Researcher: The target is an SCP2 sterol-binding domain-containing protein from Pseudomonadota, possibly just one domain of it.

Target sequence: MQDESVLLPGLRKLAQRWEQSGHQLMSRRLEGALGREFRFECHGEEPLFLRLEPNGASVGPALPDRQPHATIAMGAQDWKRVLSGRWSVMTVVLGGRANFPKHERRYIMQLSMVMQALLLLEA

Starting minibinder, 69 residues: DDEREREAFFREYLDNADDYIAIIKDFVLPLAARRGNEAEVERIIRQFRRFFFHPIRQYLLRVERERRR

Predicted complex (target, then binder):
């Protein structure tokens, strides 16, 4: 069986790591991410969401009637680099290959930090 | 003007760099200390500084030099 989604395995990994260790930081530095829903777009696949809660995280299909706090789009190769932990979201933004509404920029900065922290925990 | 907004965005990100580094220290250092692996902690902080902030700082320095010409 072949998994064609670039996003889903990576988002599930982020959710798992959030549940294992992410709550330790929520009370100190990541309060801006609490209760936040992030919409992830990758060319060629359906959008997904990631929601971060104090007691867990969830991943699923992005629903058209929800209003996420932030949306970020990039291509599959860039998502593979980011979700493997080799690049940050901000590296792709610097290269001009990520799209997000400008008014959401602070949430994108927070998302980039949360993702890098969670991905660096692989041990 | 799009260029100015792009510069302002990255400058805001670097202005938050101390907060981002503090998150890494608060989140990573206690876990690594329980494992007794201080070398891994230093590597993670170095990787974070070199690969995530340094390219953005170099971009802004280059833009500033070109503006002065």
């Amino acid at each position: 069986m072949q998994d064609e989604s670039v996003l889903l395995p990576g988002l599930r990994k982020l959710a798992q790591r959030w549940e294992q260790s992410g709550h330790q930081l929520m009370s100190r530095r990541l309060e801006g991410a609490l209760g936040r829903e992030f919409r992830f777009e990758c060319h060629g696949e359906e959008p997904l969401f990631l929601r971060l809660e104090p007691n867990g995280a969830s991943v699923g299909p992005a629903l058209p009637d929800r209003q996420p706090h932030a949306t970020i789009a990039m291509g599959a190769q860039d998502w593979k680099r980011v979700l493997s932990g080799r690049w940050s979201v901000m590296t792709v933004v610097l290269g001009g290959r990520a799209n997000f509404p400008k008014h959401e920029r602070r949430y994108i900065m927070q998302l980039s930090m949360v993702m890098q922290a969670l991905l660096l925990l692989e041990a | 003007d799009d260029e100015r907004e792009r510069e302002a965005f990255f400058r805001e990100y670097l202005d938050n760099a101390d907060d981002y580094i503090a998150i890494i220290k608060d989140f990573v250092l206690p876990l690594a200390a329980r494992r007794g692996n201080e070398a891994e902690v230093e590597r993670i902080i170095r990787q974070f500084r070199r690969f995530f902030f340094h390219p953005i700082r170099q971009y802004l320095l280059r833009v500033e030099r070109e503006r002065r010409r």

What is the site like?

Modeller: The binder's two helices cover hydrophobic target residues, including Met90, Leu94, Met109, Met113 and Leu120, bordered by the target's basic Arg29, Lys102 and Arg105. Every structure and effect described here is computed, not measured.

Researcher: What does the binder substitution I23L do in the first helix?

Modeller: Its predicted effect is neutral. Ile23 contacts target Arg29 and Leu30, while the equally hydrophobic leucine keeps only Leu30. The starting design remains the incumbent, our best so far.

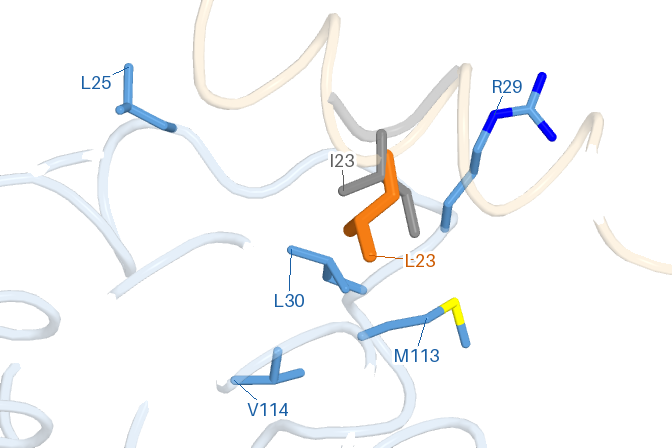
I23L beside target Arg29 and Leu30, with the old side chain gray, the new one orange and target residues blue. Each close-up shows one of several predicted models, with close polar atoms joined by dashes; the text follows the consensus of the predictions, so the two can differ.

Researcher: And F27Y+F51N, one in each helix?

Modeller: This mutant is a better predicted binder and becomes the incumbent. Tyr27 still meets target Leu25 and Ala117, exchanging Leu121 for Leu118. Position 51, now polar, still grazes target Thr91 and also brushes Arg86. Neither substitution can be credited alone.

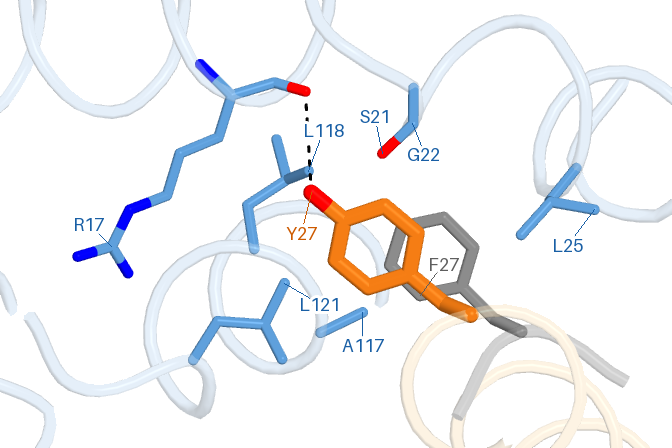
F27Y among target Leu25, Ala117, Leu118 and Leu121.

Researcher: What about F52K+P55A in the second helix?

Modeller: It underperforms in silico. Phe52 rests against target Ser88 and Gln116, whereas lysine finds no stable partner. Alanine, like Pro55, only skims target Leu94. Losing the aromatic ring is a plausible cause, though not an isolated one.

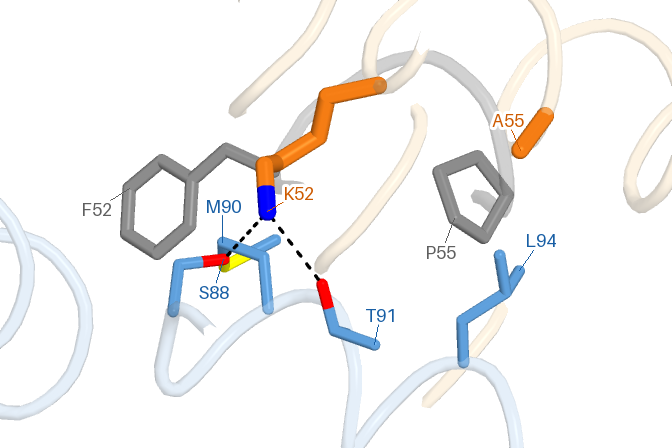
F52K+P55A near target Ser88, Thr91 and Leu94, with the old binder laid onto the new pose.

Researcher: E40R+I44M, in the same helix?

Modeller: The predicted effect is negative. Glu40 has no lasting contact in the incumbent, while Ile44 lies against target Leu120. The mutant cannot be placed reliably, so contacts cannot explain the result.

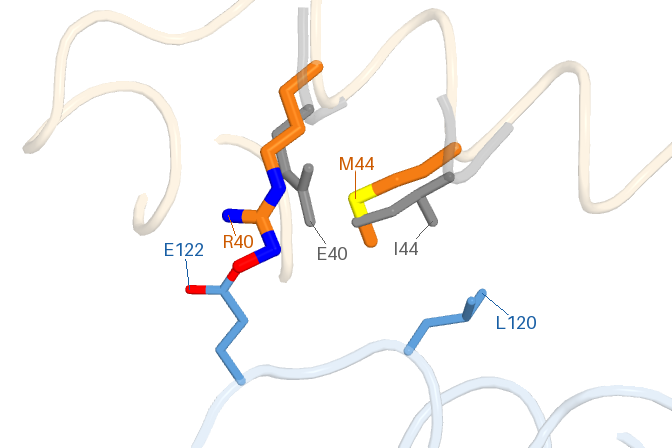
E40R+I44M near target Leu120 and Glu122.

Researcher: How does R6M fare, early in the first helix?

Modeller: It is predicted to bind much more tightly and is carried forward. Arg6 hydrogen-bonds to the backbone of target Leu94, whereas Met6 lies along target Lys102 and Arg105. The binder shifts, and its Asn16 gains a hydrogen bond to target Arg29. Removing a positive charge near a basic patch probably helps.

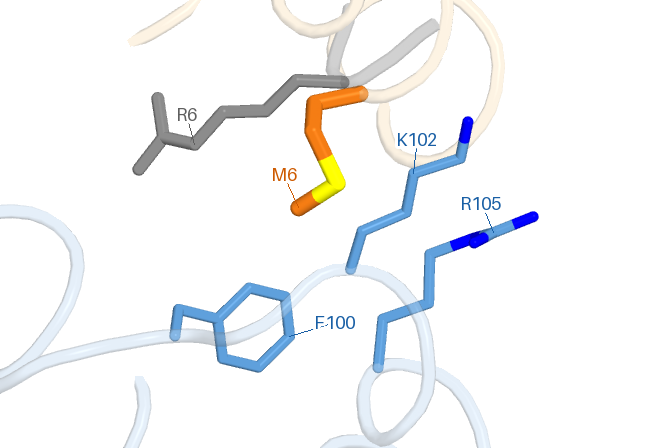
R6M near target Phe100, Lys102 and Arg105, with the old binder laid onto the new pose.

Researcher: And Y20L, further along that helix?

Modeller: It is computed to be strongly unfavorable. Tyr20 spans target Arg29, Leu30 and Met113, while the smaller leucine meets Met113 and Gln116. The binder moves and its Met6 leaves target Lys102 and Arg105, so the cost may depend on how the whole interface settles.

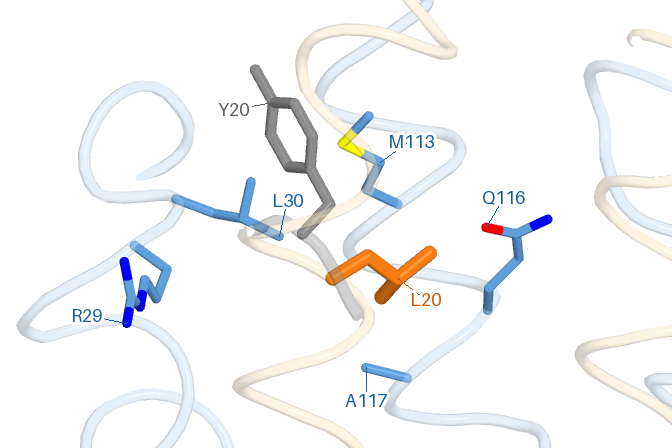
Y20L with target Arg29, Leu30, Met113 and Gln116.

Researcher: What of F48L+N51K in the second helix?

Modeller: That is a far poorer predicted binder. Phe48 contacts target Met113, Gln116 and Leu120, but leucine scarcely reaches Leu120. In this incumbent, Asn51 hydrogen-bonds to target Gln116 and the backbone of Gly85 and Arg86, and lysine keeps none of this. Lost packing, lost polar pairing or both could be responsible.

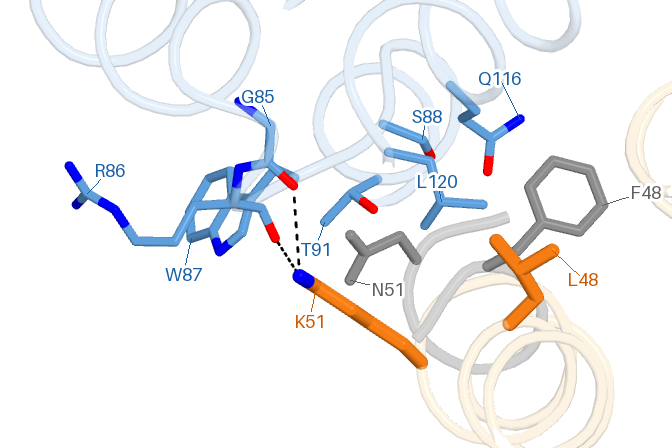
F48L+N51K beside target Gly85, Arg86, Gln116 and Leu120.

Researcher: What happens with Y20L+R62W?

Modeller: The pair outperforms the incumbent in silico and replaces it. Leu20 again meets target Met113 and Gln116. Late in the second helix, Arg62's hydrogen bond to the target Leu94 backbone gives way to tryptophan lying against target Gly95. The pose shifts, bringing Met6 onto target Leu94. Since Y20L alone is unfavorable, R62W makes the difference here, perhaps because glycine leaves room for a flat ring.

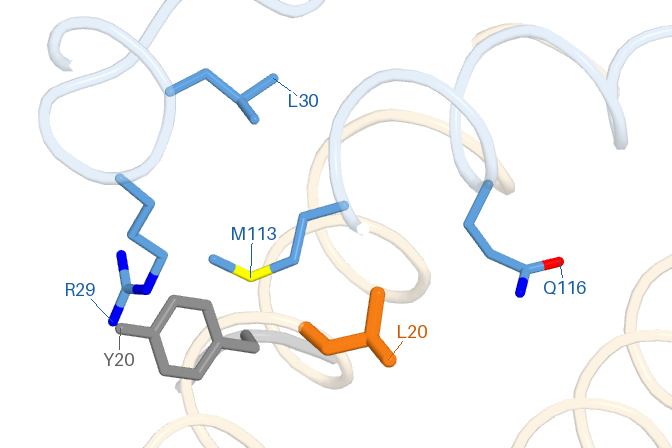
Y20L with target Arg29, Leu30, Met113 and Gln116 around it.

Researcher: Y13W+Q47R, across both helices?

Modeller: The predicted effect is strongly negative. Trp13 keeps tyrosine's contacts with target Met90, Leu94 and Met109. Arg47 still touches target Leu120 but loses glutamine's hydrogen bond to the target Arg86 backbone. Binder Arg50 gains such a bond, so the contacts offer no clear explanation.

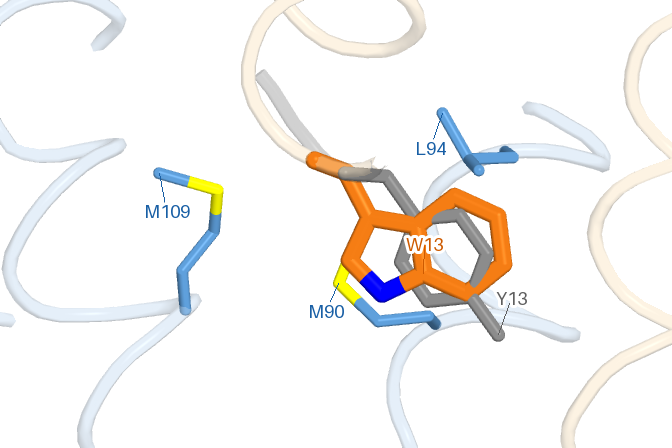
Y13W against target Met90, Leu94 and Met109.

Researcher: How about Y27W?

Modeller: This mutant is predicted to bind far more weakly. Tyr27 now sits against target Leu25 and Ser27, while tryptophan reaches target Trp18, Met26, Val114, Ala117 and Leu118. The binder shifts, pulling its Phe9 off target Val93 and Phe100. The bulkier ring seems to gain local contact at the expense of distant packing.

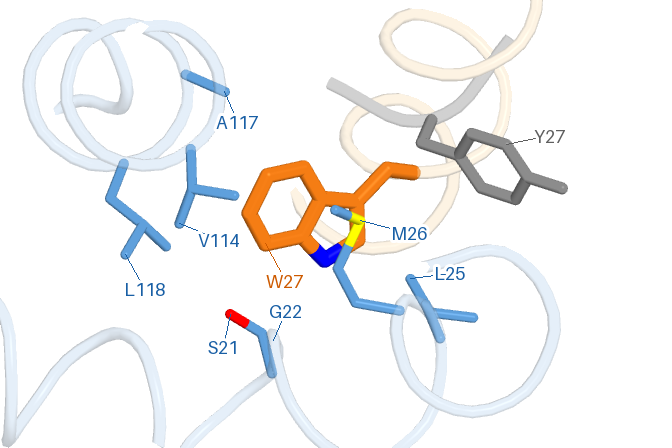
Y27W among target Leu25, Met26, Val114, Ala117 and Leu118.

Researcher: And I23M+Q58A?

Modeller: It underperforms badly in silico. Ile23 nestles against target Arg29, Leu30 and Met113, while Gln58, in the second helix, only brushes the surface around target Leu94. The mutant's placement is too uncertain to show why.

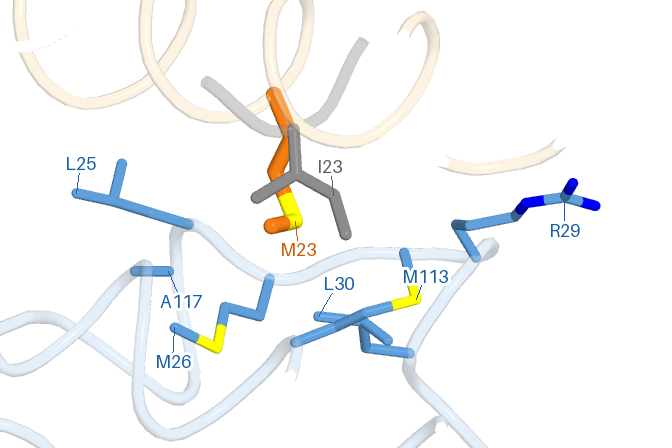
I23M near target Arg29, Leu30 and Met113.

Researcher: What does N16S+D19W do in the first helix?

Modeller: It is computed to be unfavorable. Position 16 stays only loosely in touch with target Met109 and Met113. Trp19 covers target Arg29, Leu30 and Met113, but gives up Asp19's salt bridge to that arginine. Binder Ile23 also loses target Met113, so the ring may be displacing existing packing.

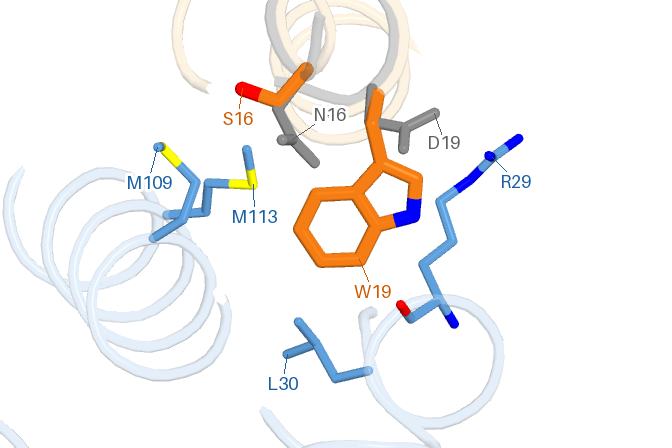
N16S+D19W with target Arg29, Leu30, Met109 and Met113.

Researcher: Y13F+F48M?

Modeller: This is a much poorer predicted binder. It removes the hydroxyl of Tyr13, which sits on target Met90, Leu94 and Met109, and the ring of Phe48, which meets target Gln116 and Leu120. No dependable pose emerges, and the two effects cannot be separated.

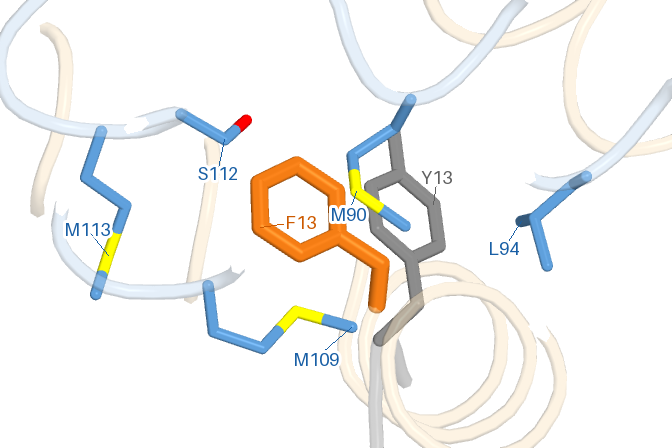
Y13F near target Met90, Leu94 and Met109, with the mutant laid onto the earlier design's pose.

Researcher: What about combining I23M+Q47R?

Modeller: Much weaker binding is predicted. Met23 keeps target Arg29 and Leu30 but trades Met113 for Met26, and Arg47 loses glutamine's hold on target Arg86 and Leu120 as the binder shifts. Both substitutions appear in other unfavorable pairs, but neither appears alone.

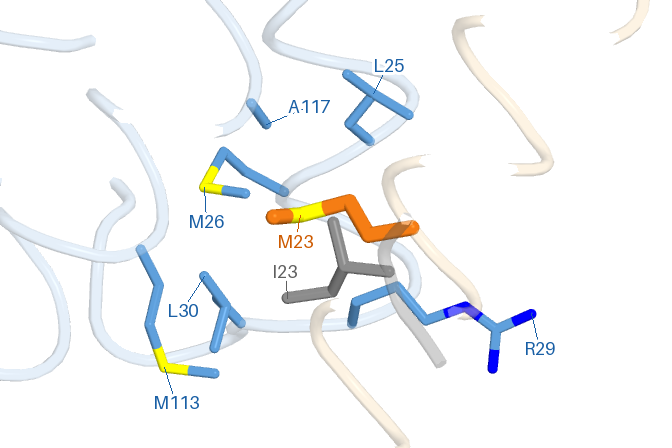
I23M beside target Met26, Arg29, Leu30 and Met113.

Researcher: And R65M, near the binder's C-terminus?

Modeller: The computed effect is large and negative. Arg65 hydrogen-bonds to the backbone of target Gly95. Methionine's side chain cannot donate that bond and finds no steady contact. Binder Tyr13, Ile23 and Tyr27 also lose contacts, suggesting that this anchor steadies the wider interface.

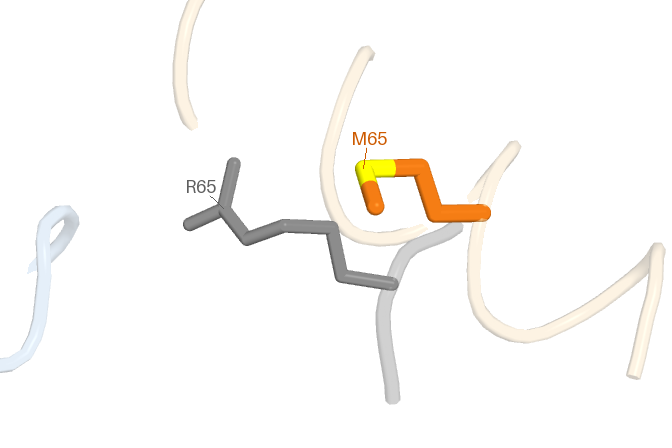
R65M with the old binder laid onto the new pose and no target residue close enough to draw.

Researcher: What does the charge reversal D19R do?

Modeller: Predicted binding is about unchanged, so the incumbent stays. Asp19's salt bridge to target Arg29 disappears, but Arg19 hydrogen-bonds to that residue's backbone and touches target Met113. Binder Asp26 takes over the salt bridge, which may compensate.

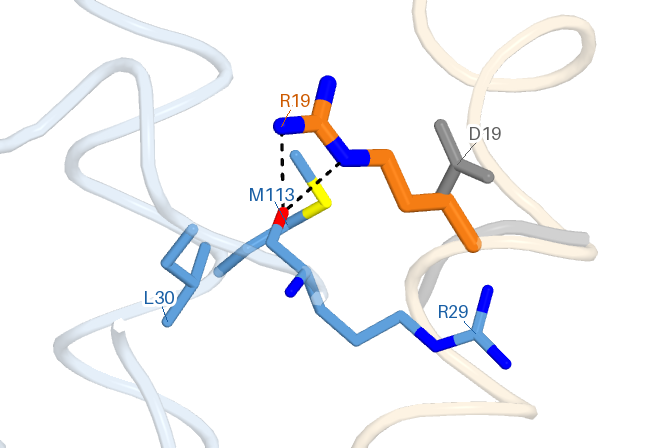
D19R with target Arg29, Leu30 and Met113.

Researcher: Which design is best overall?

Modeller: The one carrying R6M+Y20L+F27Y+F51N+R62W, a far better predicted binder than the start, with a confidently modelled interface.

Its sequence: DDEREMEAFFREYLDNADDLIAIIKDYVLPLAARRGNEAEVERIIRQFRRNFFHPIRQYLLWVERERRR

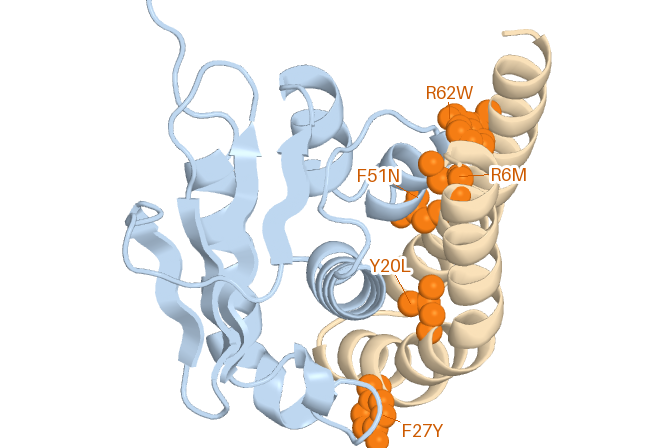
The final complex, with the target pale blue, the binder pale orange and side chains that differ from the start as orange spheres.

Researcher: So what does this target want from a binder?

Modeller: The predictions favor a hydrophobic face with polar anchors at its edges. Binder Met6, Phe9, Phe10 and Tyr13 cover the patch around target Met90, Leu94 and Met109, with neutral methionine preferred to arginine at position 6. Ile23 meets target Leu30 and Met113, while Ile44 and Phe48 cover target Leu120. Leu20 is favored only together with Trp62 against target Gly95.

For polar contacts, they favor the amides of Gln47 and Asn51 along the backbone of target Gly85 and Arg86, although that evidence comes from paired substitutions, and Arg65 as a donor to target Gly95. Position 19 tolerates either charge. They disfavor tryptophan at 27, methionine at 65 and, less certainly, positive charges at 47, 51 or 52 and loss of the ring at 48.